# Fitting a nanobody to a helical site on a Chloroflexota phage protein

A methionine lies in the mostly helical site considered here, on a phage protein from Chloroflexota. With a valine and two isoleucines it offers a nonpolar surface, while another part of the site is rich in acidic residues. The binder is a nanobody (VHH). Every structure and binding effect described here is predicted by computation, and none has been measured in a laboratory.

Target sequence: MSDQLDETLKEKYKDISFDRFVKQWQYDAVSSAGVVHSSITMLVNMIENEEDIDLEEIKTILEIALQSNENTIKKIRFAAKFIEDQTLAKDS

Starting nanobody: QVQLQESGGGLVQAGGSLRLSCAASGNISIFMPKGWYRQAPGKEREFVAGITVSGRTDYADSVKGRFTISRDNAKNTVYLQMNSLKPEDTAVYYCAVSLSFRGLLRGGVDYWGQGTQVTVSS

Residues are numbered sequentially along each chain, not by an antibody scheme. At the start, F31 in the nanobody's CDR1 loop rests against target V35, S38, S39, M42, I61 and I64. In CDR2, T52, V53 and S54 gather around target E57, and R56 forms a salt bridge with target D54. In CDR3, R102 pairs with target E51.

Each candidate applies its changes to the incumbent, the best nanobody so far.

## 1. V53R/R56H

What happens when CDR2 gains an arginine at one position and gives one up at another?

V53R/R56H is predicted to be severely damaging. In the incumbent, V53 lies against target E57 and T60, and R56 pairs with target D54. The candidate cannot be placed reliably, so its contacts are unknown. Arginine may crowd the valine's space, and a shorter, mostly neutral histidine may lose the salt bridge, but the two effects cannot be separated.

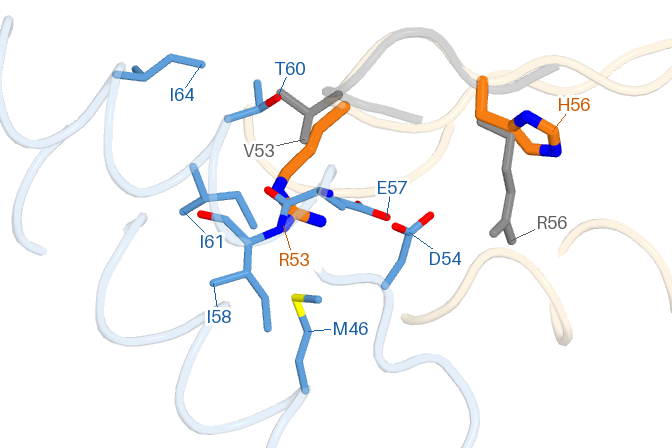
V53R/R56H laid onto the earlier pose near target D54, E57 and T60, with old side chains gray, new ones orange and target residues blue. The close-ups each come from a single predicted structure, whose polar contacts are dashed; the text follows the consensus of the predictions, so the two can differ.

## 2. T52D

How does aspartate fare in place of threonine in CDR2?

Predicted affinity is far lower with T52D. The threonine sits against target E57, and no dependable binding arrangement emerges for its replacement. Repulsion between neighboring carboxylates is a plausible contributor.

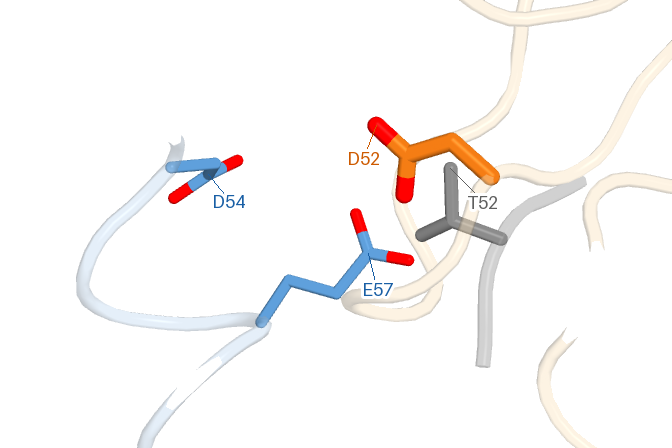
T52D laid onto the earlier pose, beside target D54 and E57.

## 3. S54I

What follows when a CDR2 serine becomes isoleucine?

S54I ranks far lower than the incumbent. Serine fits against target E57 and T60, whereas the candidate's position on the target is uncertain. A bulky, branched hydrocarbon may be too much for this polar spot.

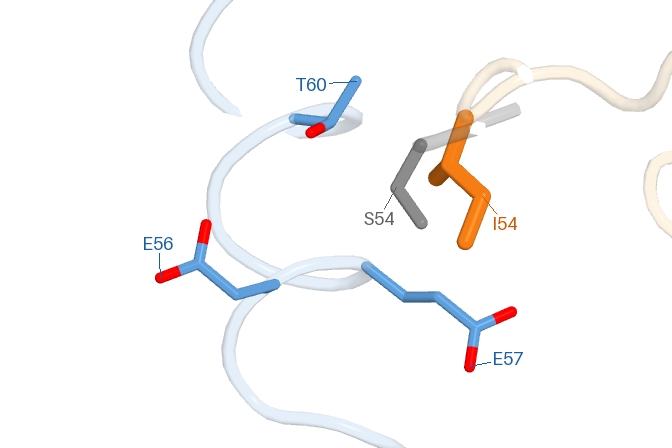
S54I with target E56, E57 and T60.

## 4. F31M/S54T

How do methionine in CDR1 and threonine in CDR2 work together?

F31M/S54T is predicted to impair binding greatly. It removes the ring that spans target V35, M42, I61 and I64, and adds a methyl branch beside target E57 and T60. Either could disturb the fit, and there is no trustworthy model of the complex to consult. The starting design remains the incumbent.

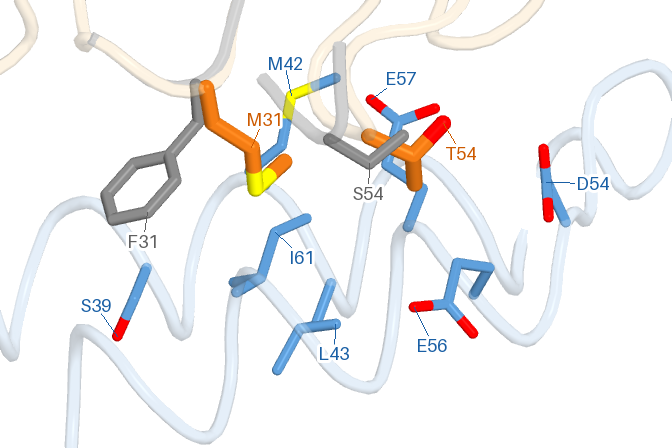
F31M/S54T laid onto the earlier pose, with target residues including S39, M42, E57 and I61.

## 5. S100R

What does replacing a CDR3 serine with arginine do?

S100R is predicted to improve binding and is carried forward. The serine has no lasting contact with the target, and the arginine only grazes target E50. Its neighbor F101, however, now settles against target M42 and M46 and makes a backbone hydrogen bond to E50. The gain may come from this adjustment of the loop, along with a positive charge near an acidic stretch.

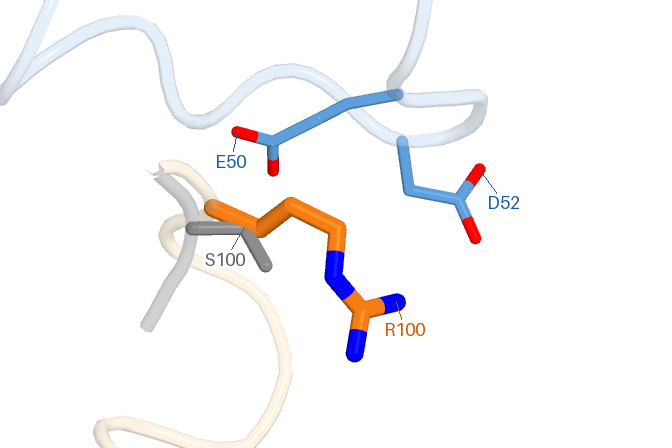
S100R near target E50 and D52.

## 6. L99W

What is the effect of tryptophan in place of the adjacent CDR3 leucine?

Predicted affinity is higher, so L99W joins S100R in the incumbent. Leucine makes a backbone hydrogen bond to target N45, while tryptophan lies against both M42 and N45, probably because its broad ring covers more of the helix. In CDR1, N27 now meets target V35, and I28 meets target S38 and T41. The candidate comes out ahead even though S54 loses its hydrogen bonds to target E57 and its contact with T60.

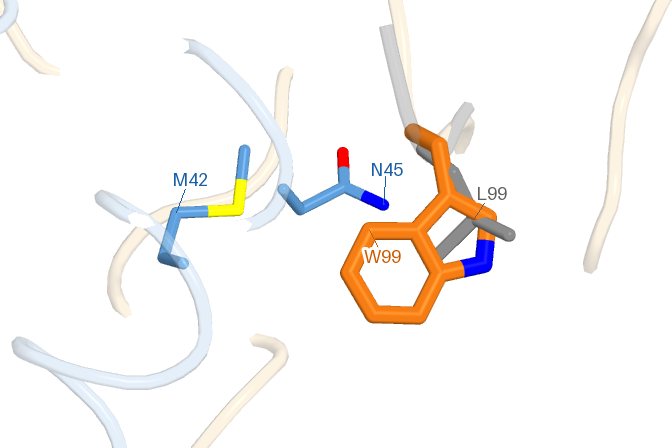
L99W with target M42 and N45.

## 7. I28Y/T52L

How does the design respond to tyrosine in CDR1 and leucine in CDR2?

I28Y/T52L ranks far lower. In the incumbent, I28 nestles against target S38, T41 and M42, and T52 hydrogen-bonds to target E57. Tyrosine may be too large, and leucine has no hydroxyl to offer the glutamate. Neither can be singled out, and the candidate has no reliable placement.

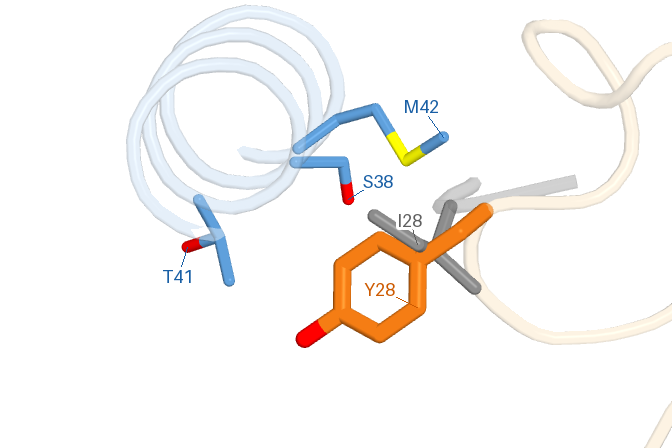
I28Y with target S38, T41 and M42.

## 8. F31M

What happens when methionine replaces the CDR1 phenylalanine with no accompanying change?

F31M alone is predicted to be highly damaging. Methionine still touches target S38, S39, M42 and I61, but no longer reaches V35 or I64. In CDR3, W99 loses target N45, and R100 loses the salt bridge it makes to target E51 in the incumbent. A flexible chain apparently cannot span this surface as a rigid ring does. This change could account for candidate 4, leaving the effect of S54T unknown.

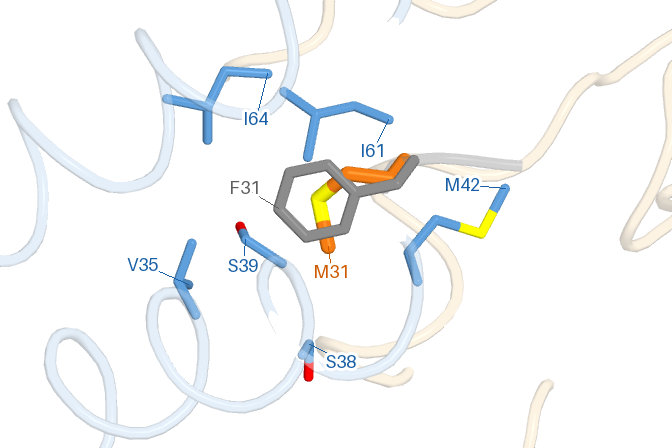
F31M among target V35, S38, S39, M42, I61 and I64.

## 9. F31H/R102K

What comes of pairing a histidine ring in CDR1 with a lysine in CDR3?

F31H/R102K lowers predicted affinity. Of the phenylalanine's target partners, histidine keeps only I64. Lysine brushes target E51 and D52, where the incumbent's arginine only brushes D52. Binder V53 and S54 gain hydrogen bonds to target E57, but N27 and I28 lose packing. The smaller, more polar ring seems the likelier cause, though the pair does not isolate it.

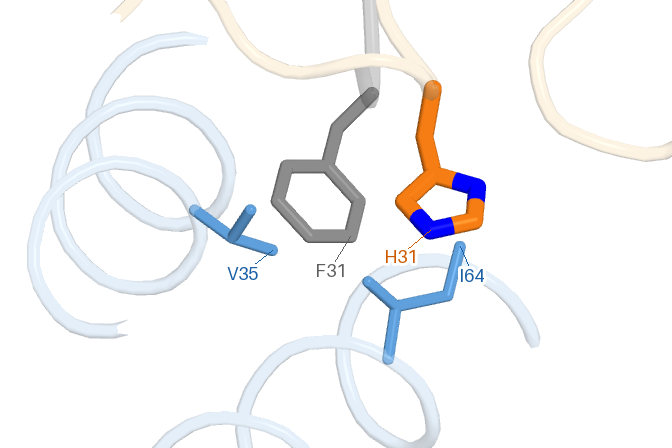
F31H near target V35 and I64, with the old binder laid onto the new pose.

## 10. I28L/V53I

How do two exchanges among aliphatic residues, in CDR1 and CDR2, play out?

I28L/V53I is predicted to impair binding. Leucine keeps target S38 and T41 but loses M42. Isoleucine at 53 keeps target E57 and I61 and trades T60 for I64. Meanwhile, binder I30 parts from target V35, and framework N73 from target I64. Both changes preserve nonpolar character, which suggests that shape matters at one or both positions.

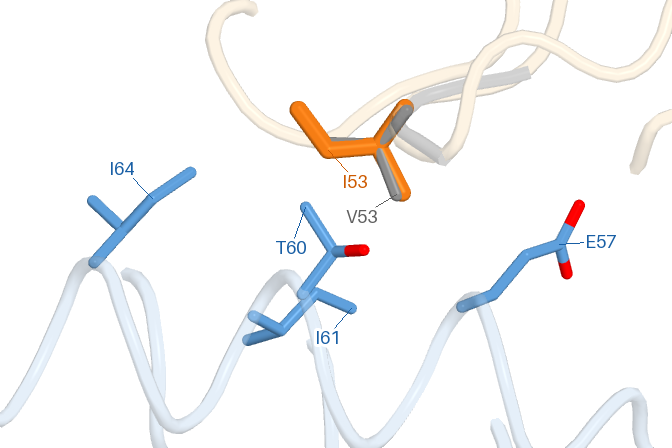
V53I with target E57, T60, I61 and I64.

## 11. I28S/R100N

What if neutral polar residues enter both CDR1 and CDR3?

I28S/R100N ranks lower. Serine just skims target S38, giving up the isoleucine's contact with T41 and M42. Asparagine rests on target E50 but cannot form the arginine's salt bridge to E51. Lost nonpolar contact and lost charge could each contribute.

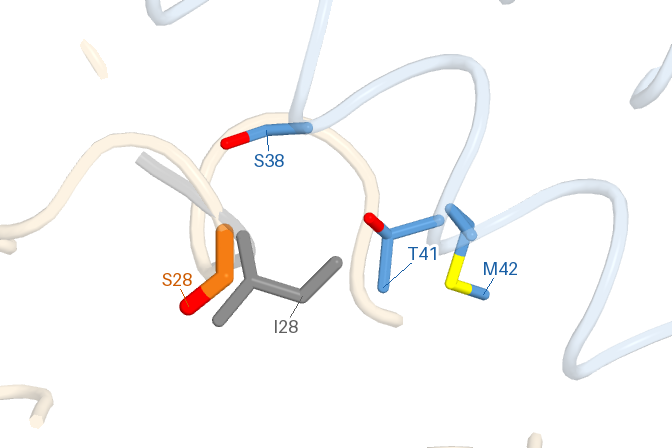
I28S with target S38, T41 and M42.

## 12. I28F/S54G

What results from enlarging a CDR1 side chain while removing one in CDR2?

Predicted affinity falls sharply with I28F/S54G. Despite its size, phenylalanine reaches target S38 and T41 but not M42. Glycine has only glancing contact with target E56, E57 and T60, where serine sits against E56 and E57. Binder N27 and I30 also lose target V35, and V53 loses target T60. The ring may displace CDR1, glycine may loosen CDR2, or both.

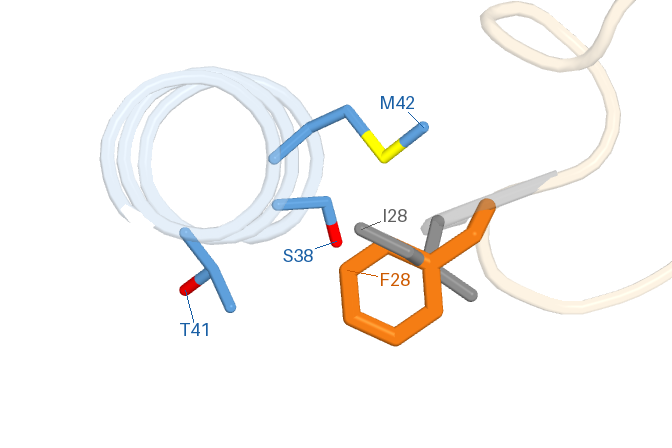
I28F with target S38, T41 and M42.

## 13. N27H/S54A

How does the design fare with histidine in CDR1 and alanine in CDR2?

N27H/S54A is predicted to be advantageous, and both changes enter the incumbent. Asparagine touches only target V35, whereas histidine covers S31, G34 and V35 and hydrogen-bonds to S31. Alanine gives up target E56 but stays against E57, forming a backbone hydrogen bond that needs no hydroxyl.

Binder I28 also gains a backbone hydrogen bond to target S38. The gains appear to outweigh losses at target E57, which no longer touches binder V53 or forms a salt bridge with binder R56. Neither change can take the credit alone.

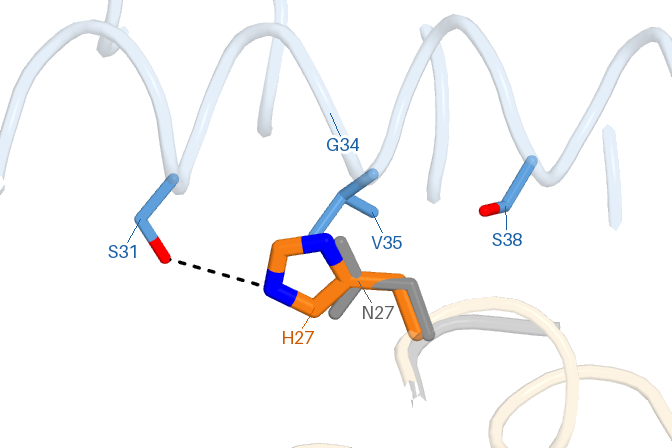
N27H with target S31, G34, V35 and S38.

## 14. H27N/W99R

What happens if asparagine returns to CDR1 while the CDR3 tryptophan becomes arginine?

H27N/W99R ranks far below the incumbent. Asparagine holds no stable contact where histidine meets target S31, G34 and V35. Arginine only grazes target M42 and E51, in place of the ring's packing against M42 and N45. Binder F101 picks up target M42, M46 and E51, but I28 comes away from target S38 and T41. Weaker coverage of this helix by both loops may explain the drop.

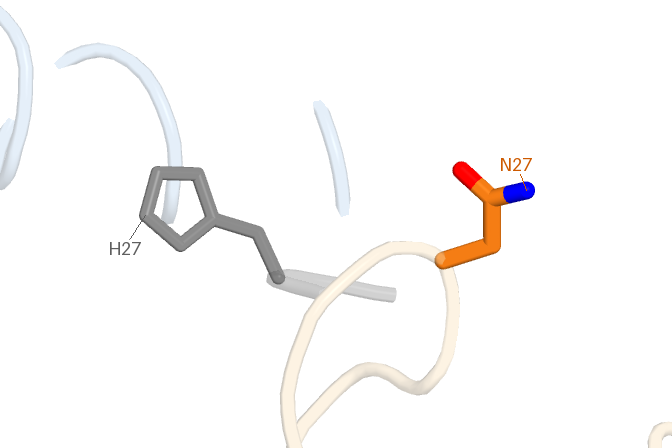
H27N with the old binder laid onto the new pose and no target residue near enough to draw.

## 15. F31D

What does aspartate do in place of the CDR1 phenylalanine?

F31D is predicted to impair binding severely. The ring that covers target V35, M42, I61 and I64 is gone, and no credible bound arrangement is found. A short, charged side chain would probably cover little of this surface and be costly to take out of water.

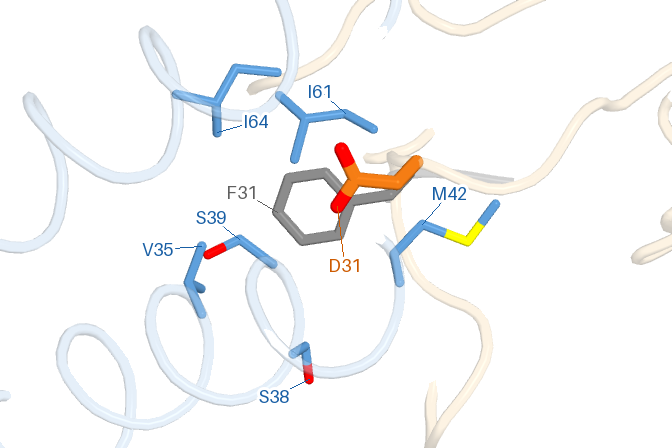
F31D laid onto the earlier pose among target V35, S38, S39, M42, I61 and I64.

## 16. T52A

What is the effect of trimming the CDR2 threonine to alanine?

Predicted affinity is much lower for T52A. Threonine both rests against and hydrogen-bonds to target E57, which alanine scarcely reaches. Farther off, I28 loses its backbone hydrogen bond to target S38, and W99 loses target N45. The threonine may therefore help seat the whole nanobody.

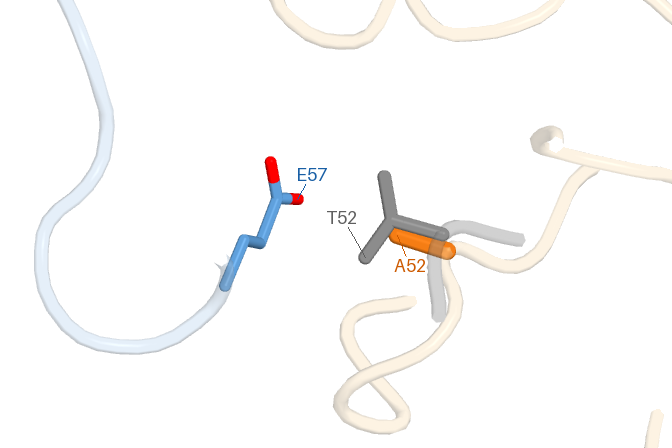
T52A beside target E57.

## 17. H27T

How does threonine compare with histidine in CDR1?

H27T is predicted to be tolerated: it ranks about level with the incumbent, which keeps H27. Threonine retains target G34 and V35, loses S31 and hydrogen-bonds to S38 instead. One polar contact along the helix seems able to stand in for another.

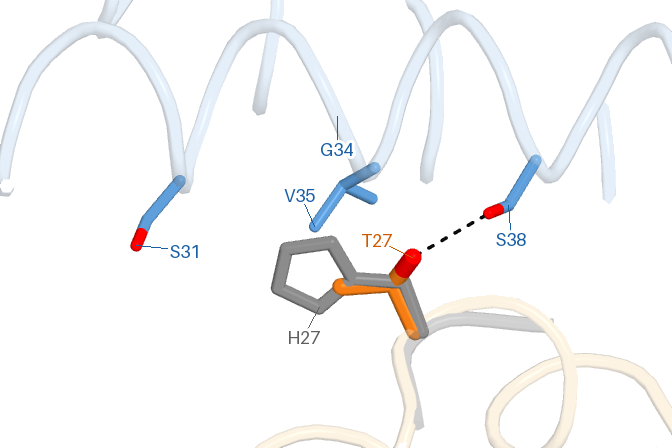
H27T with target S31, G34, V35 and S38.

## 18. T52Y

What follows when tyrosine, which also carries a hydroxyl, replaces the CDR2 threonine?

T52Y is predicted to be very damaging. The incumbent's hydrogen bond to target E57 comes from a compact residue, while tyrosine holds its hydroxyl at the far end of a ring. That geometry probably fits poorly, although the candidate's placement is too uncertain to show it.

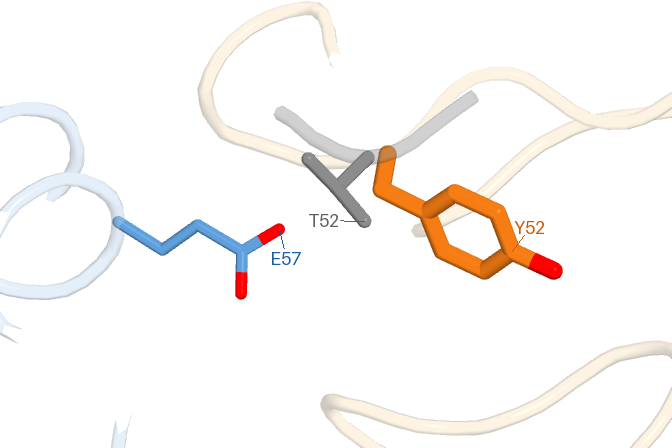
T52Y beside target E57.

## What this target wants from a binder

The best design is candidate 13, which carries N27H/S54A/L99W/S100R. It ranks far higher than the start, and its interface is predicted with confidence.

Final nanobody: QVQLQESGGGLVQAGGSLRLSCAASGHISIFMPKGWYRQAPGKEREFVAGITVAGRTDYADSVKGRFTISRDNAKNTVYLQMNSLKPEDTAVYYCAVSWRFRGLLRGGVDYWGQGTQVTVSS

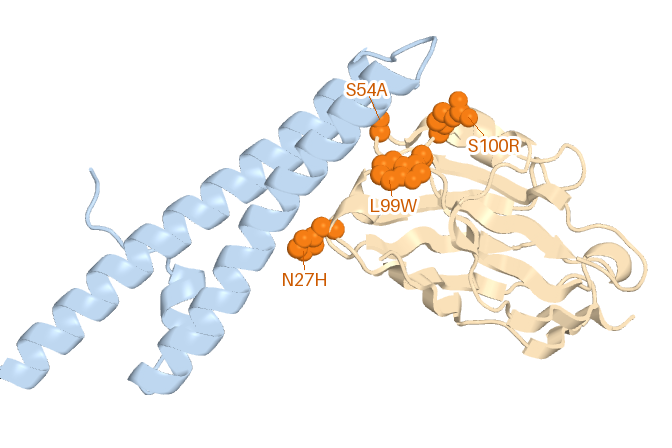
The whole final complex, with the target pale blue, the binder pale orange and the side chains that differ from the start as orange spheres.

The predictions favor broad aromatic side chains around target M42. Binder F31 spans the surface from target V35 to I64, and W99 covers target M42 and N45, each choice supported by a single change. They also favor keeping I28 against target S38, T41 and M42, and V53 against target T60 and I61, although the evidence for these comes only from paired changes.

At target E57, the favored partner is a compact hydrogen-bond donor, binder T52, with a small residue such as alanine or serine at binder position 54. Near target E50 and E51, positive charge in CDR3 appears useful: in the final model, R100 lies against the former and R102 forms a salt bridge with the latter. Binder position 27 allows some freedom, accepting histidine or threonine, each of which packs and hydrogen-bonds along the helix.

The predictions argue against flexible or polar replacements for F31, against acidic, bulky or shortened side chains at 52, and against a large branched residue at 54. Even substitutions that look conservative deserve caution, because the modelled interface seems to depend on side-chain shape as well as chemical class.